# Side-chain swaps in a minibinder against ribosomal protein eL22-like 1

The target is ribosomal protein eL22-like 1 from bony vertebrates, a paralog of the large-subunit protein eL22.

Target sequence: MAPSKDKKPKKAWSFTLDLTHPVEDGIFDSVNFEQFLKERIKVNGKTGNLGSIVHIGRLKSKITVSSEKKFSKRYLKYLTKKYLKKNNLRDWLRVVASDKETYELRYFQISQDDESESEE

The binder is a helical miniprotein of 94 residues.

Starting sequence: PPDPEEAKRLVLKKVERFLPERRRLMEELLDEAVEEAKRRGISLAEAMDKSLQKTVREGINVKDKKILRAYQKKFESHRILKRFIRKAERRLSQ

Folding the sequences together gives this model.
């Protein structure tokens, strides 16, 4: 098995956006959100300048953003919140860090935890 | 698809464990979905999905905080019921 001329890039920063729940419920458009990220992520102070530095991939309801240059998880959160505001979803969805490399879109919990949730 | 009334019966057993205000809301949503499922000849799960999407569509631009919270609480109930219905329909299909 020989390495190809198109070697996989070495990405120093990689983050995942898990959109599973709102996409399954039909209230979030992951394709549109992916395009928003491609258009709004700045590289060298300019939007639309991803080139080979930032790669955005979508698999099912998860988006992965990988970068060869320094790229903060907080910047990704900021852009995600901006998208939610644009689409009137800020009252419905929170951007939550589910682990150190992943944000998840979660619904606000309105009720207190008085109800019992049964697995059966 | 499984009989919506049989699925409702199984779901009601799980709904009984909630506090009265949440339970009444869930029972109302469940009754409406059963009637819709019977009217349209669709599964209870499909009817609940449509009801859930309607709730979000109606609530997404609401500005009044109290009214918005009511839609969000209704949506929470939809999500819980959706999970219970899926389990009930799977059981009835065995």
């Amino acid at each position: 098995m020989a390495p190809s001329k198109d070697k996989k890039p070495k990405k120093a920063w990689s983050f995942t956006l898990d959109l599973t729940h709102p996409v399954e419920d039909g209230i979030f458009d992951s394709v549109n959100f992916e395009q928003f990220l491609k258009e709004r992520i700045k590289v060298n102070g300019k939007t639309g300048n991803l080139g080979s530095i930032v790669h955005i991939g979508r698999l099912k309801s998860k988006i992965t953003v990988s970068s060869e240059k320094k790229f903060s998880k907080r910047y990704l959160k900021y852009l995600t919140k901006k998208y939610l505001k644009k689409n009137n979803l800020r009252d419905w969805l929170r951007v939550v860090a589910s682990d150190k490399e992943t944000y998840e879109l979660r619904y606000f919990q309105i009720s207190q935890d008085d109800e019992s949730e049964s697995e059966e | 698809p499984p009989d919506p009334e049989e699925a409702k019966r199984l779901v009601l057993k799980k709904v009984e464990r909630f506090l009265p205000e949440r339970r009444r809301l869930m029972e109302e949503l469940l009754d409406e979905a059963v009637e819709e499922a019977k009217r349209r000849g669709i599964s209870l799960a499909e009817a609940m999905d449509k009801s859930l999407q309607k709730t979000v569509r109606e609530g997404i631009n609401v500005k009044d905080k109290k009214i918005l919270r009511a839609y969000q609480k209704k949506f929470e109930s939809h999500r819980i019921l959706k999970r219970f219905i899926r389990k009930a329909e799977r059981r009835l299909s065995q």

The site on the target lies mostly in loops and draws on the stretches E24 to I27, N87 to W92 and Y107 to E115. It mixes hydrophobic side chains, such as I27, L89, W92 and I110, with acidic ones, such as D25, D91 and D113.

All structures and binding effects described here are computed predictions rather than measurements. Each variant is made from, and compared with, the working design, meaning the best one so far. At first that is the starting sequence, which cannot be placed reliably on the target.

## Binder helix 4 and the loop before helix 2

What does E76I do, replacing an acid in helix 4 with a branched hydrocarbon?

Prediction: The variant is a poorer predicted binder and is dropped. Neither version has a dependable position on the target, so contacts cannot explain the difference.

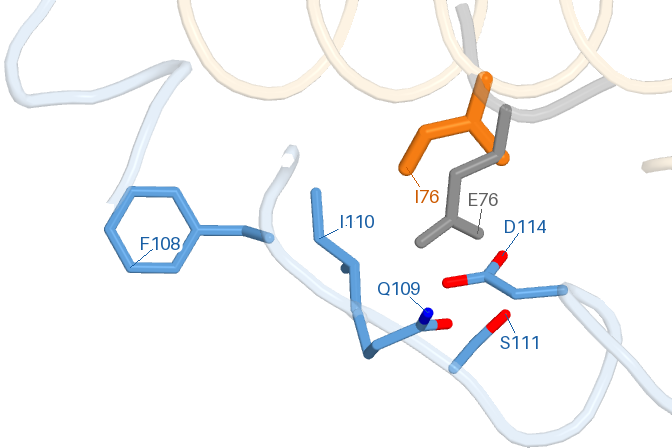
E76I near target F108, Q109, I110, S111 and D114, with the old side chain in gray, the new one in orange and target residues in blue. Here and below, any dashes link polar atoms that lie close in one sampled model; the discussion ignores those that don't recur across predictions.

What happens when L19G removes a side chain from the binder's loop?

Prediction: The swap is expected to enhance affinity, and it enters the working design. The complex can now be modelled with confidence, although G19 makes no lasting contact with the target. Glycine may let the loop adopt a shape that leucine disfavors, which would be an indirect benefit.

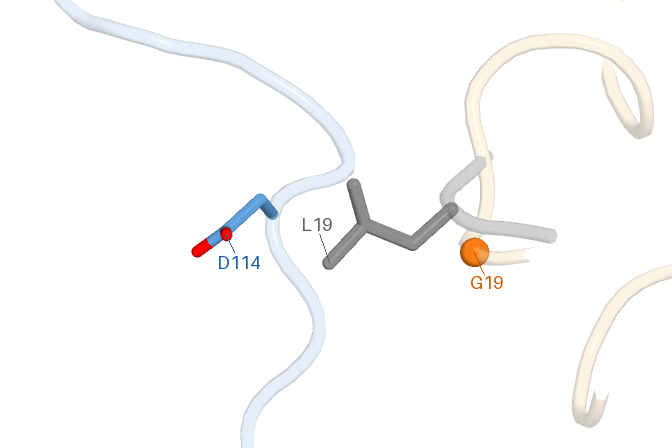
L19G in the binder's loop, shown with target D114.

How does Q72K, a new positive charge in helix 4, fare?

Prediction: This variant is predicted to bind more weakly, so Q72 stays. The glutamine hydrogen-bonds to the backbone of target D91 and rests against target W92 and I110. With lysine, the binder's placement becomes uncertain, suggesting that a charged amine cannot stand in for the neutral amide.

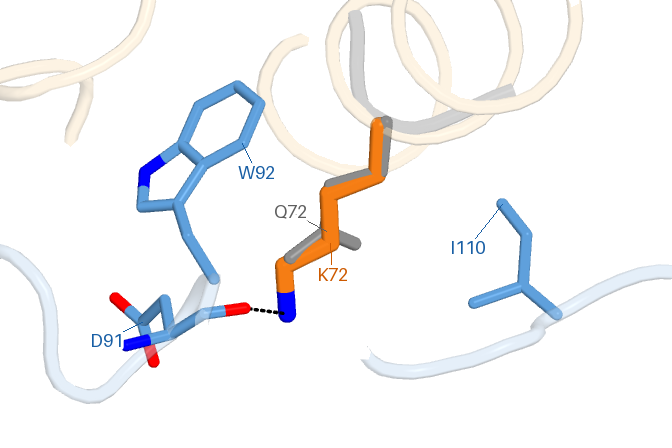
Q72K with target D91, W92 and I110.

What about an aromatic ring at the same position, Q72Y?

Prediction: The predicted effect is negative, and the swap is set aside. Tyrosine could in principle lie against target W92, but no reliable arrangement emerges. The ring may be too bulky for the spot where glutamine reaches the backbone of target D91.

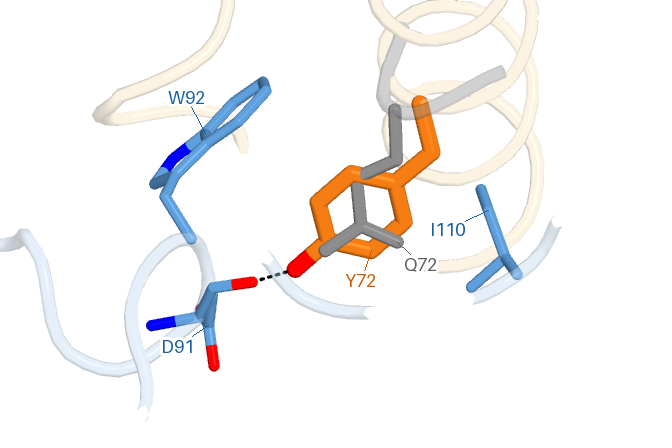
Q72Y beside target D91, W92 and I110.

Does L68R, earlier in helix 4, make a difference?

Prediction: Expected affinity is about unchanged, and the working design keeps L68. Leucine lies against target D91, whereas arginine only grazes it. The binder also shifts, so its Q53 loses a hydrogen bond to the backbone of target D25 and its V56 leaves target W92. The contacts do not show what offsets these losses.

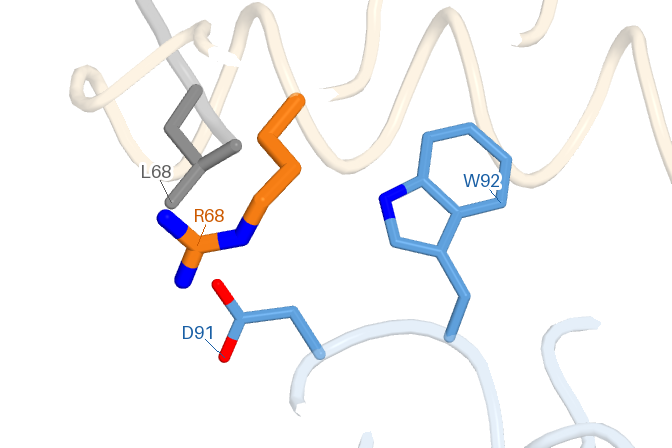
L68R with target D91 and W92.

How does arginine do at binder position 72, in Q72R?

Prediction: It is predicted to diminish binding and is not kept. Glutamine's contacts with target D91, W92 and I110 give way to an uncertain placement. As with lysine, fit and hydrogen-bond geometry seem to matter more than a charge opposite to that of target D91.

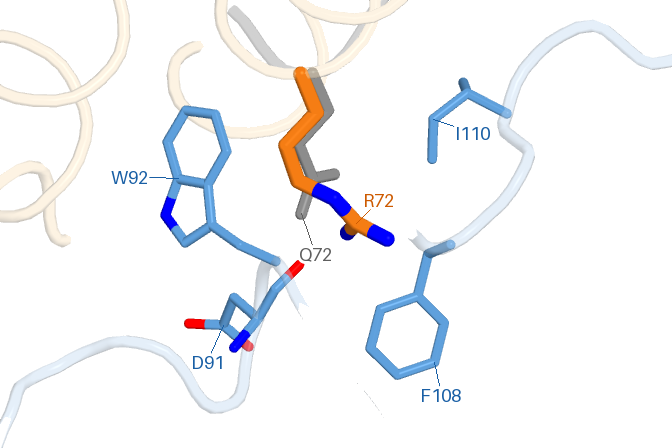
Q72R among target D91, W92, F108 and I110.

What follows from F84N, which trades a ring for a small amide late in helix 4?

Prediction: The variant is a better predicted binder and becomes the working design. Phenylalanine has no persistent target contact, and asparagine merely brushes target S118. So faint a contact explains little, though shedding a hydrophobic group with no partner on the target may help.

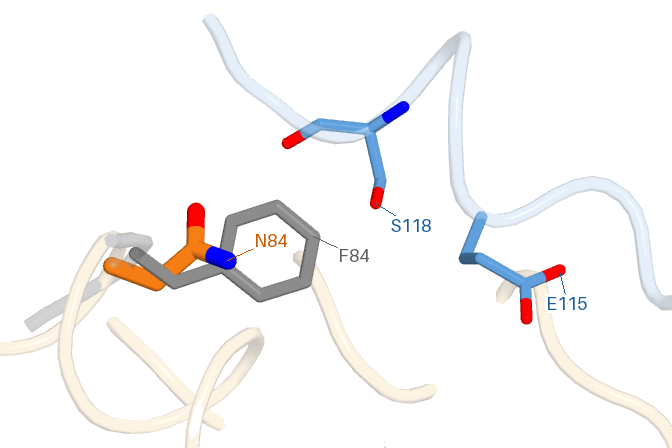
F84N with target E115 and S118.

## Around the target's acidic stretches

What is the effect of shortening a helix 3 side chain with L52V?

Prediction: The swap is expected to reduce affinity, so L52 remains. Leucine sits against target D25, which valine scarcely reaches, and binder Q53 loses its hydrogen bond to that residue's backbone. Leucine's extra length probably helps seat this part of the helix.

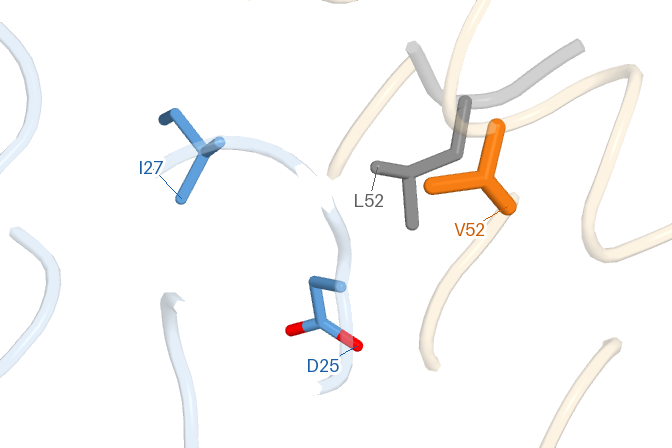
L52V next to target D25 and I27.

What if R22M takes a charge out of helix 2?

Prediction: The variant is predicted to bind more weakly and is discarded. Arginine forms a hydrogen bond with target S111 and a salt bridge with target D113, while methionine retains only a light touch on S111. This polar, acidic loop appears to suit a positively charged hydrogen-bond donor.

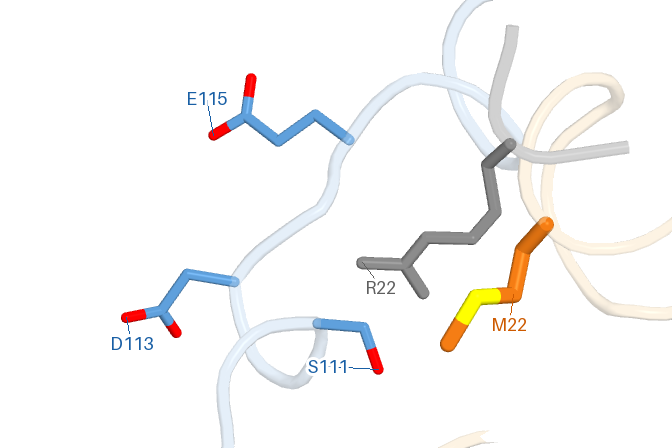
R22M with target S111, D113 and E115.

How does helix 3 respond to an acid, in L52E?

Prediction: The predicted effect is strongly negative, and leucine is retained. In place of a complex with L52 against target D25, there is no trustworthy arrangement at all. Repulsion between the new glutamate and that aspartate is a likely cause.

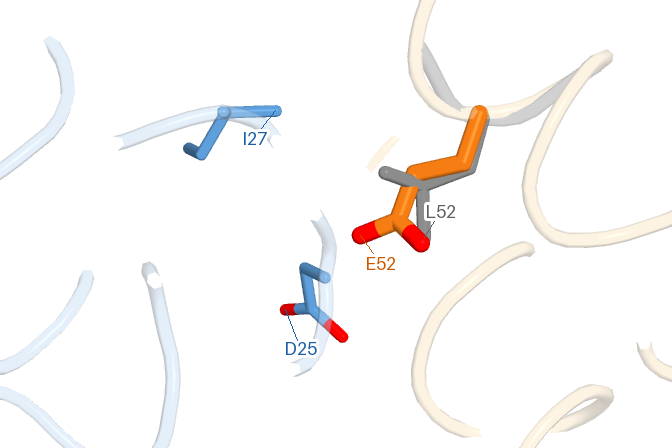
The L52E variant laid onto the earlier design's pose, with target D25 and I27.

What comes of T55Y, a larger side chain one turn along helix 3?

Prediction: This is a far poorer predicted binder, and T55 stays. Threonine makes glancing contact with target W92, but tyrosine finds no steady partner, and binder Q53 loses its hydrogen bond to the backbone of target D25. The ring may disturb how the helix sits.

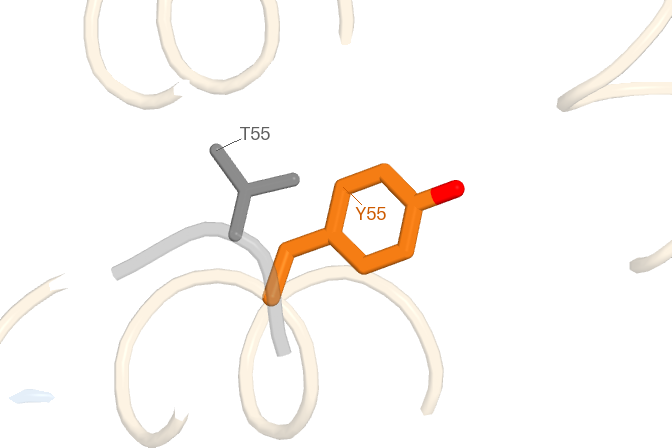
T55Y, with no target residue close enough to be drawn.

What does reversing a helix 4 charge with K82E do?

Prediction: It is expected to reduce affinity sharply and is rejected. Lysine makes a salt bridge with target D25 and a hydrogen bond to the backbone of target E24. Glutamate instead puts negative charge beside D25, and binder D49 now lies near that acid too. New contacts from binder Q53 to target D25 and from binder Y71 to target W92 apparently cannot make up for the charge mismatch.

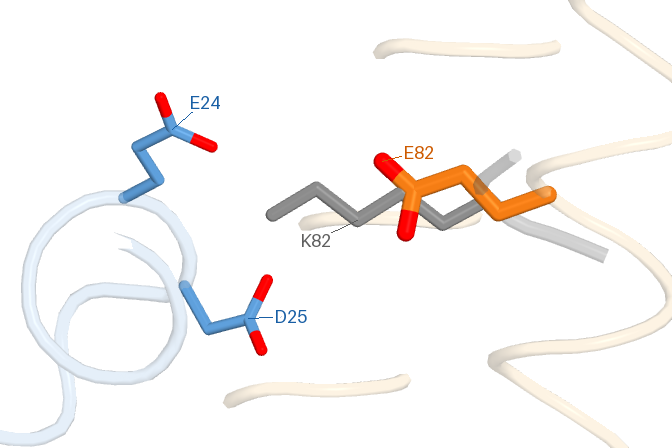
K82E with target E24 and D25.

## The surface around target W92 and Y107

How does I60K, from hydrophobic to charged at the end of helix 3, turn out?

Prediction: The swap is predicted to boost binding and is carried forward. Lysine lies against target N88 and L89 just as isoleucine does, while binder Y71 gains contact with target W92 and binder L68 loses it. Lysine's long hydrocarbon stem may preserve the packing while its tip suits water, but the contacts give no clear cause.

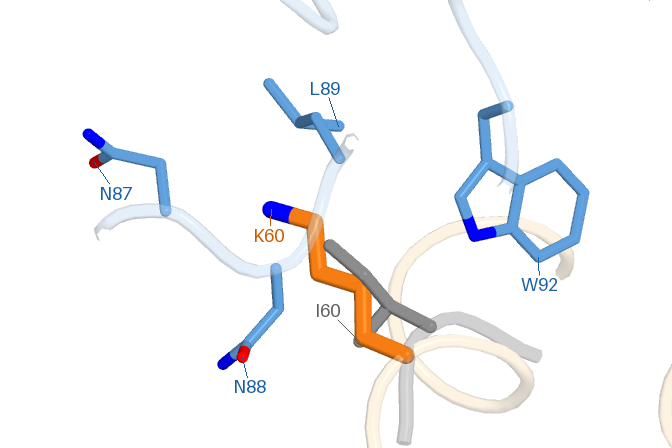
I60K near target N87, N88, L89 and W92.

What happens when V56F puts an aromatic ring in helix 3?

Prediction: The variant is predicted to bind more tightly and becomes the working design. Valine contacts target I27 and W92, and phenylalanine reaches target L89 as well, probably filling this hydrophobic patch more completely. Nearby, binder K60 gives up target L89 and hydrogen-bonds to the backbone of target N87. Binder L68 returns to target W92 as binder Y71 leaves it, and binder Q53 loses contact with target G26.

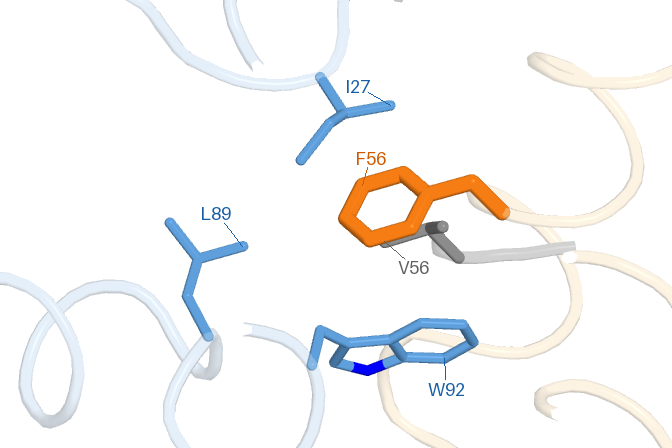
V56F with target I27, L89 and W92.

And what does the same ring do in helix 4, as Q72F?

Prediction: It is predicted to diminish binding greatly, so Q72 is kept. Phenylalanine contacts target D91, W92 and I110, but cannot make glutamine's hydrogen bond to the D91 backbone. Taken with the lysine, tyrosine and arginine variants, this suggests that the position needs an amide of glutamine's size and reach.

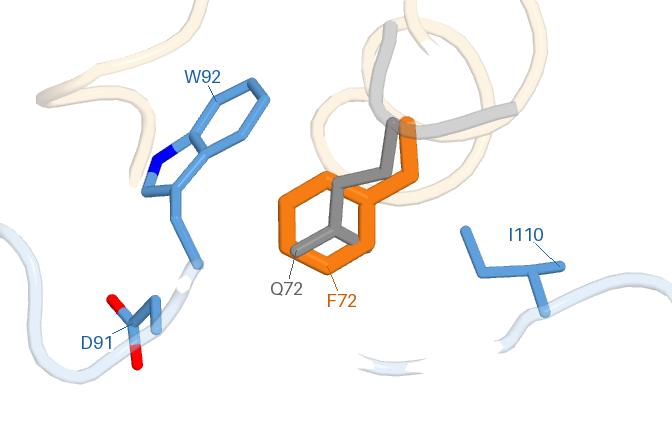
Q72F alongside target D91, W92 and I110.

What is the result of R79N, a shorter, neutral side chain in helix 4?

Prediction: The variant is a much poorer predicted binder and is not adopted. Arginine lies against target Y107, whereas asparagine only skims target Y107 and D25. Binder E76 also loses its packing against target I110. Binder D49 no longer sits close to target D25, but that relief seems outweighed by the lost packing and perhaps the lost positive charge.

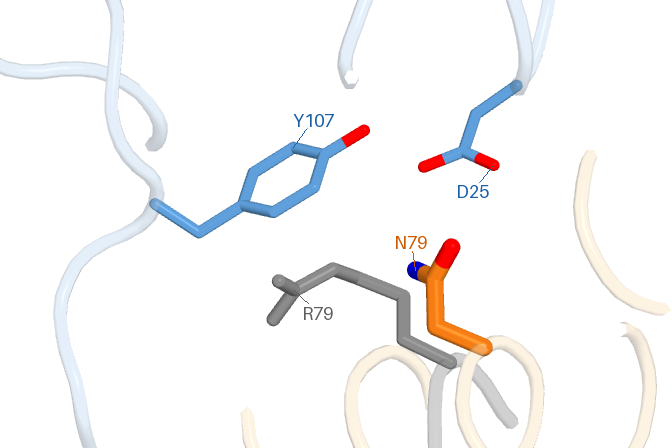
R79N with target D25 and Y107.

## The interface as a whole

The best design overall is L19G+V56F+I60K+F84N. It is a far better predicted binder than the start, and its interface is modelled with confidence.

Final sequence: PPDPEEAKRLVLKKVERFGPERRRLMEELLDEAVEEAKRRGISLAEAMDKSLQKTFREGKNVKDKKILRAYQKKFESHRILKRNIRKAERRLSQ

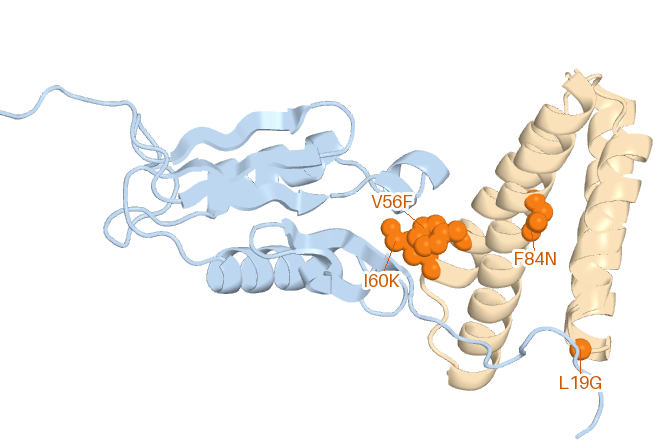
The whole final complex, with the target in pale blue, the binder in pale orange and the side chains that differ from the start as orange spheres.

What does this target want from a binder?

The predictions favor a hydrophobic center supplied by helices 3 and 4. A large nonpolar side chain, binder F56, covers target I27, L89 and W92, with binder L68 and F75 also meeting W92. Beside them, Q72 combines packing with a backbone hydrogen bond and is preferred to every replacement tried.

Around that center, they favor long, positively charged binder side chains: K82 at target D25, R79 along target Y107, R22 at target S111, and K60 at target N87 and N88. Binder L52 and Q53 hold target D25 through packing and a backbone hydrogen bond, while binder E76 hydrogen-bonds to target I110 and S111. Away from the main contacts, glycine at binder position 19 and asparagine at 84 are preferred to the original hydrophobic residues.

The predictions argue against acids at binder positions 52 and 82, near target D25, and against shortening L52 or R79. They also disfavor a bulky ring at position 55 and nonpolar replacements for the hydrogen-bonding R22, Q72 and E76.